Editing a minibinder against the putative oxidoreductase YhhX

The target is the bacterial putative oxidoreductase YhhX, possibly a single domain of it: MLTIAYIGNGKSANRYHLPFSLKLKDKIKVKTIYSRTKTTAWKRIEGVHYTTDINDIYNDPEIQLVVVSTPSSLHFQIGKAVLEHGKNALIEKPFTETYQEAKELFDLAKSKGLLVQCYQNRRYNSDF

The starting binder is a 64-residue minibinder: MEEEFAKLLNKAAASGDVDKFNRVYDEIARKLREMAKSEEEMDDALLRVIIRAVELFAEEKKNQ

Here is the predicted structure of the unmutated complex.
Amino acid sequence: MLTIAYIGNGKSANRYHLPFSLKLKDKIKVKTIYSRTKTTAWKRIEGVHYTTDINDIYNDPEIQLVVVSTPSSLHFQIGKAVLEHGKNALIEKPFTETYQEAKELFDLAKSKGLLVQCYQNRRYNSDF
Amino acid sequence: MEEEFAKLLNKAAASGDVDKFNRVYDEIARKLREMAKSEEEMDDALLRVIIRAVELFAEEKKNQ
Repeated sequence: MLTIAYIGNGKSANRYHLPFSLKLKDKIKVKTIYSRTKTTAWKRIEGVHYTTDINDIYNDPEIQLVVVSTPSSLHFQIGKAVLEHGKNALIEKPFTETYQEAKELFDLAKSKGLLVQCYQNRRYNSDF
Repeated sequence: MEEEFAKLLNKAAASGDVDKFNRVYDEIARKLREMAKSEEEMDDALLRVIIRAVELFAEEKKNQ
């Protein structure tokens, strides 16, 4: 069982990641969803903790993987913070804005014995 | 095959080599797209590989 949290509660999280995670309940537990501001735009999922306090993710030792589902301009700084707090990171496409940022994230993950992975969703071809 | 792709992806990520990671990632995605019958099936297959990669990585850390 892989316990995961989301940083981001927008369209990508609610339309693509969460439906997939619900298909895999025997492998994945979605514990916490963080968003910068409270929203009622999306249906809340039973058993999931919704928060505007990022430390609910960083300070929770059960959370093994953090999915970074924010605007892409924030991917590097949030991905870096996730790794710095000892969590594996899965970052939505585009991974980072620059090659050097990508290198820095991979180097940081390696130095801490953590994993950083990219999620490349081809849904631009299938969206709308 | 999901497990095999997951191991390849983890090895590439662990190398710290961005170009190698990109090449391995793109090749896995290409092979999954060749087998997929729909965009949804492609997306599901890719996510399954990534989740499996994280599972394998986490399991290896527990066994240290």

All structures and outcomes here are computed predictions, and none has been measured.

1. R48->F + F57->M. Both sit on binder helix 3, where R48 rests against target F20 and F57 covers target G113, L114 and L115. The mutant is predicted to impair binding severely, so the starting design remains the baseline. The model cannot place it reliably on the target. Losing the flat ring at 57 could be responsible, but the edits cannot be separated.

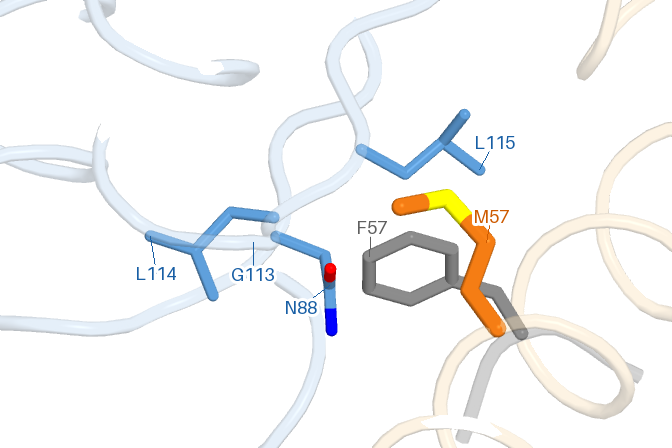
F57->M near target G113, L114 and L115, with the old side chain gray, the new one orange and target residues blue. Only one of the repeated predictions is pictured each time, with dashes for its possible hydrogen bonds; the description keeps to bonds found in a majority of the models.

2. D43->E. This helix 3 aspartate only grazes target N121 and R122. The edit is expected to make no real difference and is not kept. The longer glutamate reaches both residues, forming a salt bridge with R122 and a hydrogen bond to its backbone. Such polar contacts may only repay the cost of shedding water.

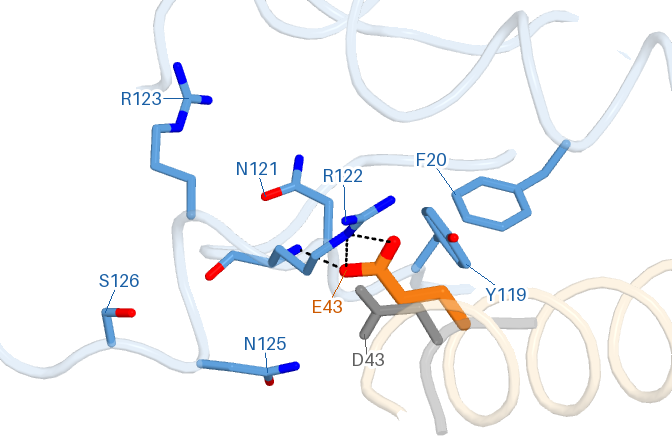
D43->E near target Y119, N121 and R122.

3. D44->L + V54->G. On helix 3, D44 touches target F20 and pairs with K23, while V54 nestles against target L2, L65 and L115. Predicted binding stays about level, and the baseline stands. L44 trades the salt bridge for nonpolar contact with F20, K23 and L24, and G54 hardly reaches the target. Binder D43, L46 and L47 also gain packing, so gains and losses may cancel.

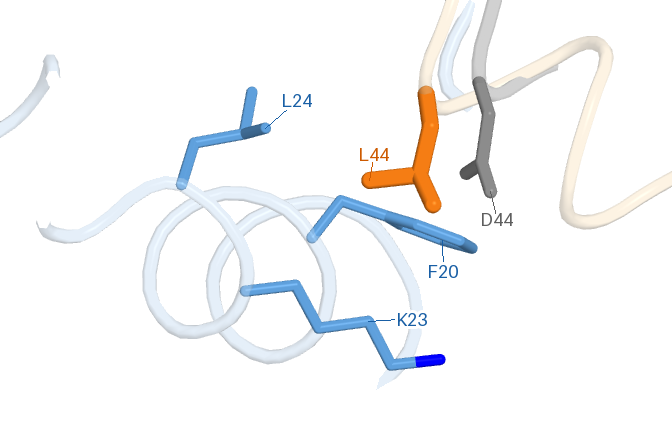
D44->L beside target F20, K23 and L24.

4. E39->W + R48->M. E39, on helix 3, brushes target R122 and N125, and R48 lies on target F20. This pair is expected to hurt and is dropped. No dependable bound structure emerges to explain why. Both mutants that replace R48 fare poorly, though each carries a second edit.

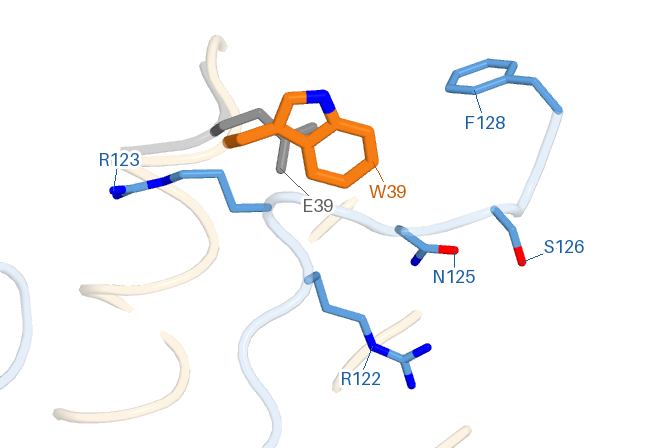
E39->W near target R122, R123 and N125.

5. N10->D + E40->R. N10, on helix 1, touches target L115 and hydrogen-bonds to Q117, while E40, on helix 3, forms a salt bridge with target K23. The edits are predicted to impair binding greatly and are discarded. The binder's placement becomes uncertain. Plausibly, arginine repels K23, or aspartate brings an unpaired charge too close to L115.

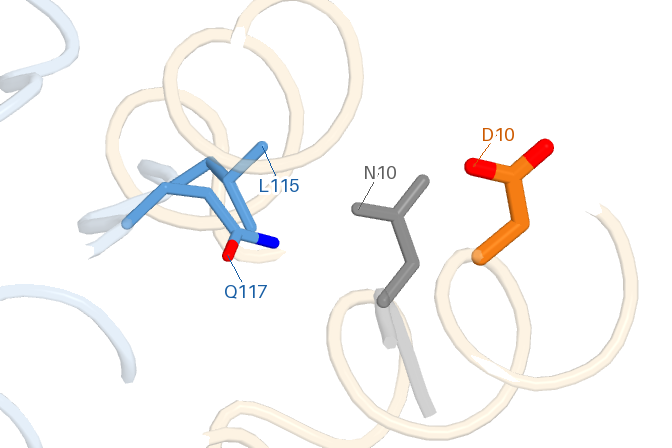
N10->D near target L115 and Q117, with the mutant laid onto the earlier design's pose.

6. L9->R + F57->M. L9, on helix 1, has only glancing contact with target Q117, and F57 lies across target G113 to L115. The combination is expected to hurt badly, leaving the baseline in place. Again there is no trustworthy pose. Sharing F57->M with mutant 1 makes that edit a suspect, although arginine at 9 could also disturb the binder's own packing.

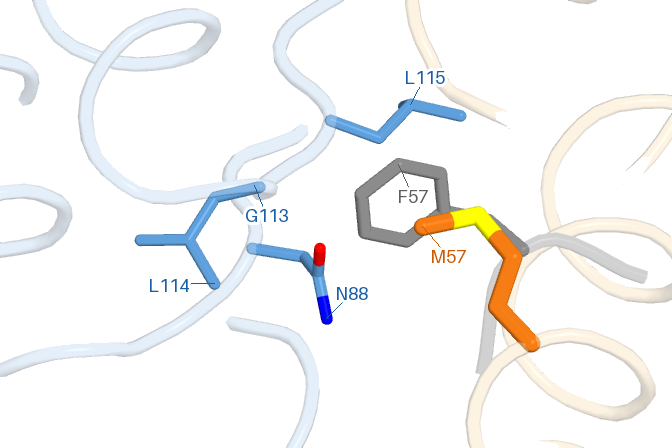
F57->M near target N88, G113, L114 and L115.

7. F21->Y + D44->E. F21, on helix 2, sits against target F106, Q117 and C118, and D44 contacts target F20 and K23. This mutant is predicted to improve binding and becomes the baseline. Y21 keeps the ring's packing and adds hydrogen bonds to Q117 and the C118 backbone. E44 retains the K23 salt bridge, while binder E40 loses its own. Binder D43 and L46 also engage target Y119. The tyrosine hydroxyl is an attractive explanation, since it finds partners on the target strand, but neither edit is tested alone.

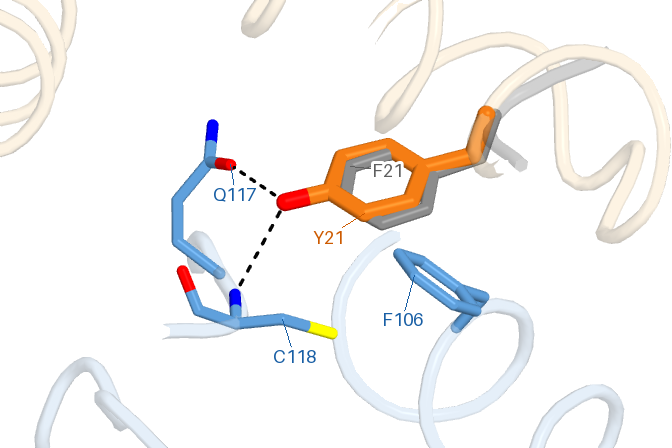
F21->Y against target F106, Q117 and C118.

8. L47->M. This helix 3 leucine fits among target F20, L24 and Y119. The swap is expected to be roughly neutral and is not adopted. Methionine keeps F20 and Y119 and exchanges L24 for H17, suggesting that either nonpolar side chain can fill the space.

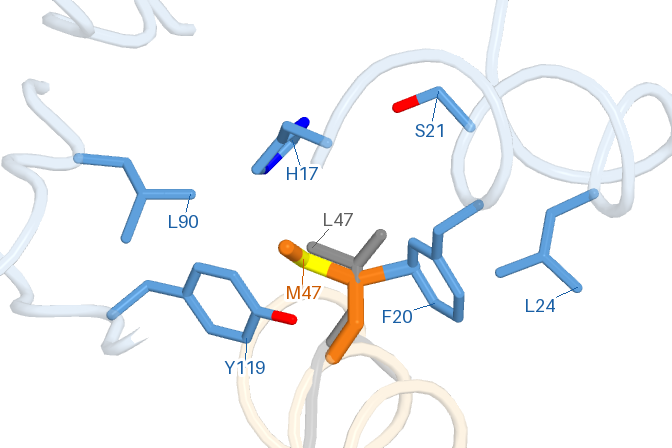
L47->M among target H17, F20, L24 and Y119.

9. E40->W. In the current baseline, E40 touches target F20 and pairs with R122. Little change in binding is predicted, so glutamate stays. Tryptophan lies against target P19, F20 and R122, and binder D43 gains a hydrogen bond to the R122 backbone. The salt bridge from position 40 appears replaceable.

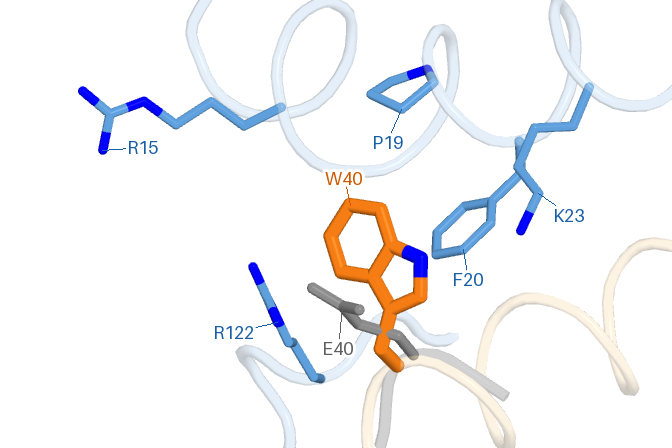
E40->W near target P19, F20 and R122.

10. L47->D + F57->Y. L47 contacts target F20, L24 and Y119, and F57 covers target G113 to L115. Together the edits are predicted to impair binding, and neither is kept. D47 touches only F20, whereas Y57 still lies on L114 and L115 and hydrogen-bonds to the G113 backbone. Binder Y25 loses its hydrogen bond to the target Q120 backbone. The likelier culprit is aspartate, a short, charged group in a greasy site that accepts leucine or methionine.

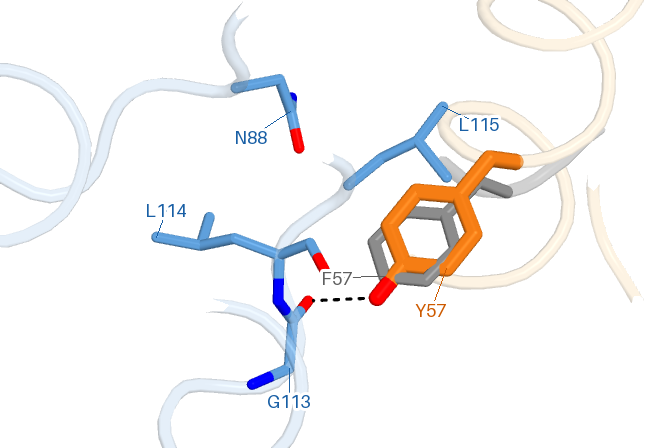
F57->Y beside target G113, L114 and L115.

11. D43->T. D43 now touches target F20, pairs with R122 and makes a backbone hydrogen bond with Y119. The edit is expected neither to help nor to hurt, and the baseline holds. Threonine rests against F20 and R122 without those polar bonds. As in mutant 2, pairing with R122 seems to matter little.

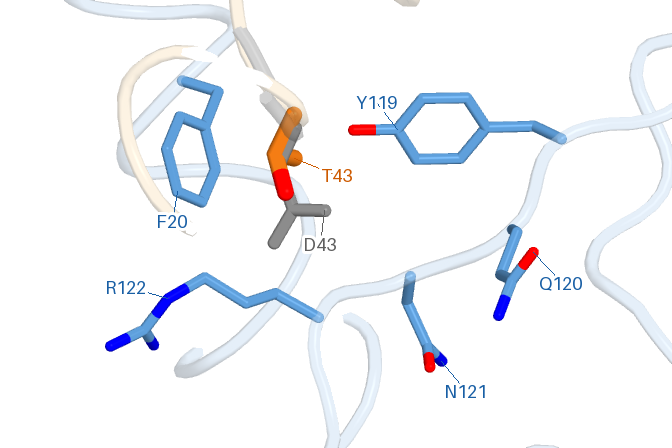
D43->T near target F20, Y119 and R122.

12. V18->Y. This helix 2 valine faces Y99, A102, K103 and F106 on a target helix. Tyrosine is predicted to improve binding, and the mutant takes over as the baseline. Its ring keeps those neighbors and also reaches target F95, probably filling an aromatic-lined patch more fully. Helix 1 contacts shift too: binder N10 lets go of L115 and Q117, and binder A13 moves from F106 to L115.

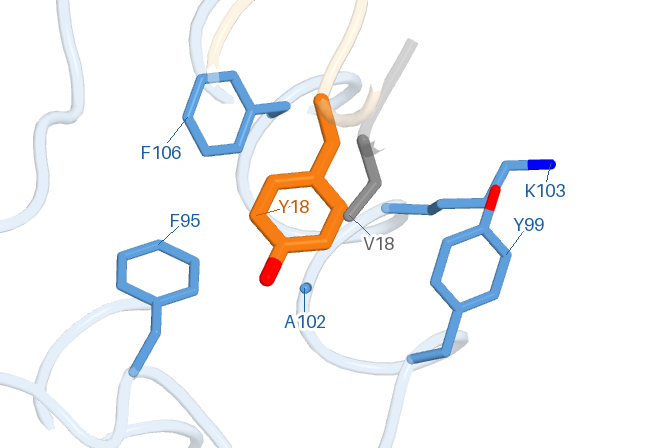
V18->Y among target F95, Y99, A102, K103 and F106.

13. Y21->S + K61->R. Y21 lies against target F106, Q117 and C118 and hydrogen-bonds to the C118 backbone. K61, on helix 3, bonds to the target G113 backbone. This mutant is expected to hurt substantially and is set aside. S21 retains only F106, and R61 touches G113 without the hydrogen bond. Serine probably leaves a gap and is too short to put its hydroxyl where tyrosine's was, though the edit at 61 may contribute.

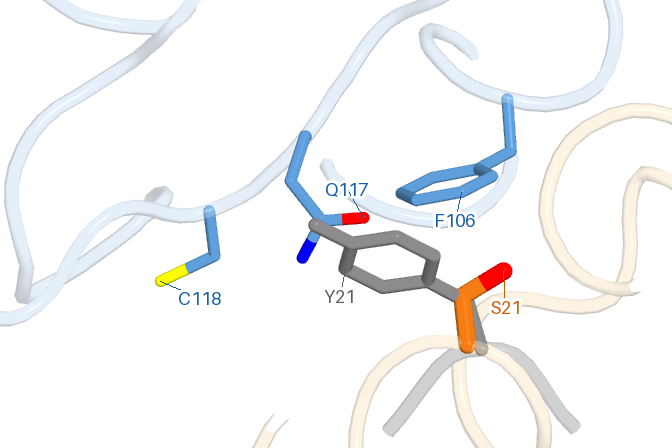
Y21->S near target F106, Q117 and C118.

14. D43->E + E55->M. D43 contacts target F20 and Y119, while E55, also on helix 3, skims target K27. Predicted binding is essentially unchanged, and the edits are not carried forward. M55 reaches target L2, but E43 makes only faint contact with Y119 and N121 to R123. The R122 salt bridge seen in mutant 2 does not reappear.

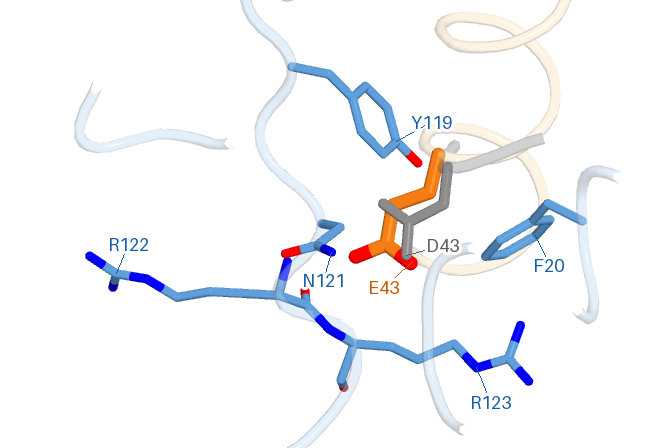
D43->E near target F20, Y119, N121 and R122.

15. Y18->L + A53->F. Y18 spans the target patch from F95 to F106, and A53, on helix 3, sits just within reach of target L115 and Q117. The pair is predicted to impair binding sharply, so the baseline stays. L18 loses F95, F53 presses on L115, and binder Y21 loses its hold on C118. Besides the missing ring at 18, the bulk at 53 may crowd the binder out of position.

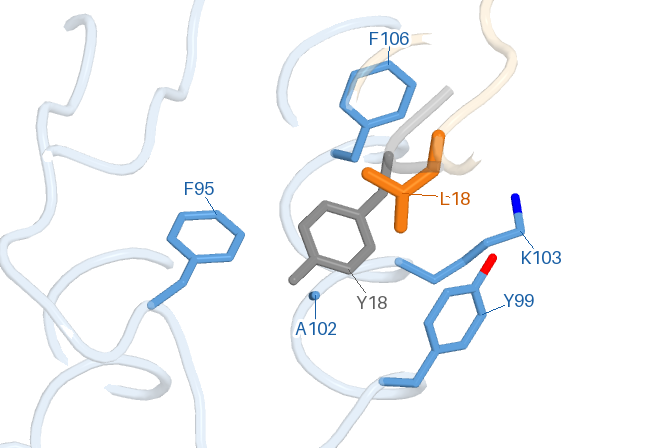
Y18->L among target F95, Y99, A102, K103 and F106.

16. A13->W + D19->N. A13, on helix 1, touches target L115, and D19, on helix 2, rests on and hydrogen-bonds to target Y99. These edits are expected to hurt a great deal and are dropped. N19 preserves the Y99 contacts, and W13 spreads over target F106, A109, K110 and L115. However, binder Y18 loses F95 and K103, and Y21 loses its bond to the C118 backbone. The tryptophan may act as a wedge, gaining contacts at the expense of more useful ones.

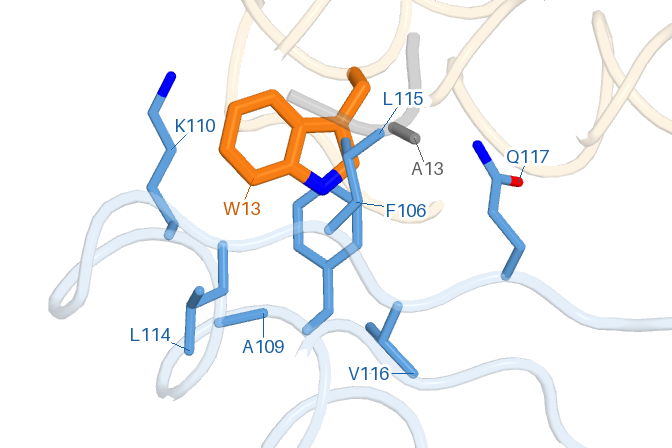
A13->W near target F106, A109, K110 and L115.

17. V54->T + A58->L. V54 touches target L2 and L65, while A58, one turn along helix 3, has no lasting target contact. The mutant is expected to help and becomes the baseline. T54 keeps L2 and hydrogen-bonds to target Q117, while binder I50 loses its backbone bond to that residue. L58 reaches target Q64. Threonine offers a polar partner in a valine-like shape and leucine extends the interface, so either or both could account for the gain.

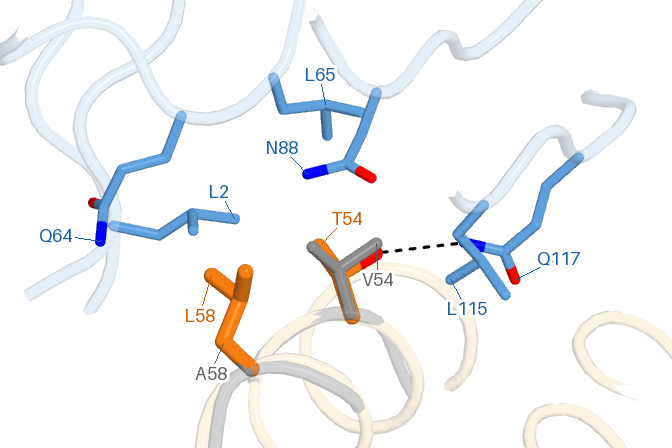
V54->T + A58->L near target L2, Q64, L65 and Q117.

18. L46->W. This helix 3 leucine leans on target Y119. The edit is predicted to impair binding, and leucine stays. Tryptophan finds no partner beyond Y119. Despite some gains elsewhere, binder T54 loses its bond to Q117, A13 leaves L115 and F57 leaves G113. The larger ring probably nudges the binder out of its fit.

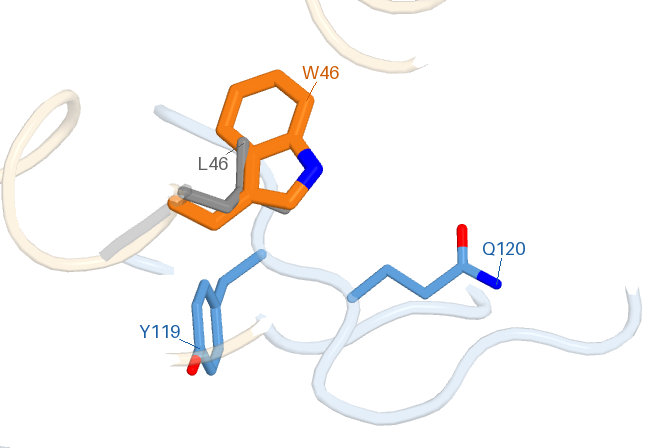
L46->W beside target Y119 and Q120.

The best design overall is mutant 17, carrying V18->Y + F21->Y + D44->E + V54->T + A58->L. It is predicted to bind far better than the starting design, with a confidently modelled interface.

Final sequence: MEEEFAKLLNKAAASGDYDKYNRVYDEIARKLREMAKSEEEMDEALLRVIIRATELFLEEKKNQ

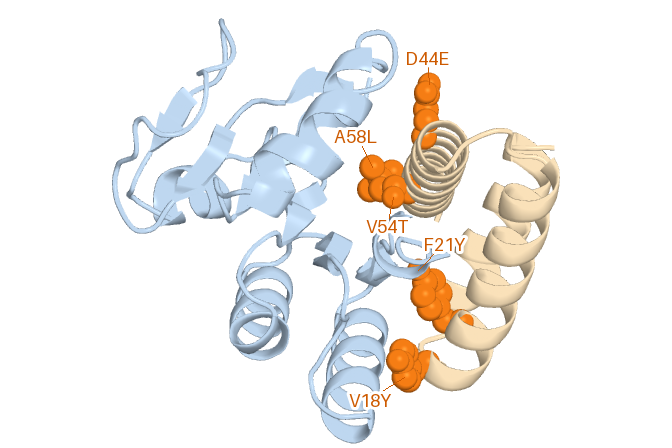
The whole final complex, with the target pale blue, the binder pale orange and side chains that differ from the start shown as orange spheres.

For this target, the predictions favor tyrosines on binder helix 2. The clearest case is Y18, whose ring reaches target F95 as well as Y99 and F106. Y21 combines packing on F106 with a hydrogen bond to the C118 backbone, and Y25 bonds to the Q120 backbone, though it is never edited.

On helix 3, they favor medium-sized nonpolar side chains against target F20, L24 and Y119: leucine at 46, and leucine or methionine at 47. The unedited I50 and I51 continue this nonpolar face. Further along, the favored arrangement has threonine at 54 bonding to Q117, an aromatic ring at 57 over G113 to L115, and leucine at 58 against Q64. Binder positions 40, 43 and 44 look more forgiving, and their salt bridges appear dispensable.

The predictions argue against tryptophan at 46. With less certainty, because the edits come in pairs, they also discourage bulky rings at 13 and 53, shrinking 18 or 21, aspartate at 10 or 47, arginine at 40, methionine at 57 and replacing R48.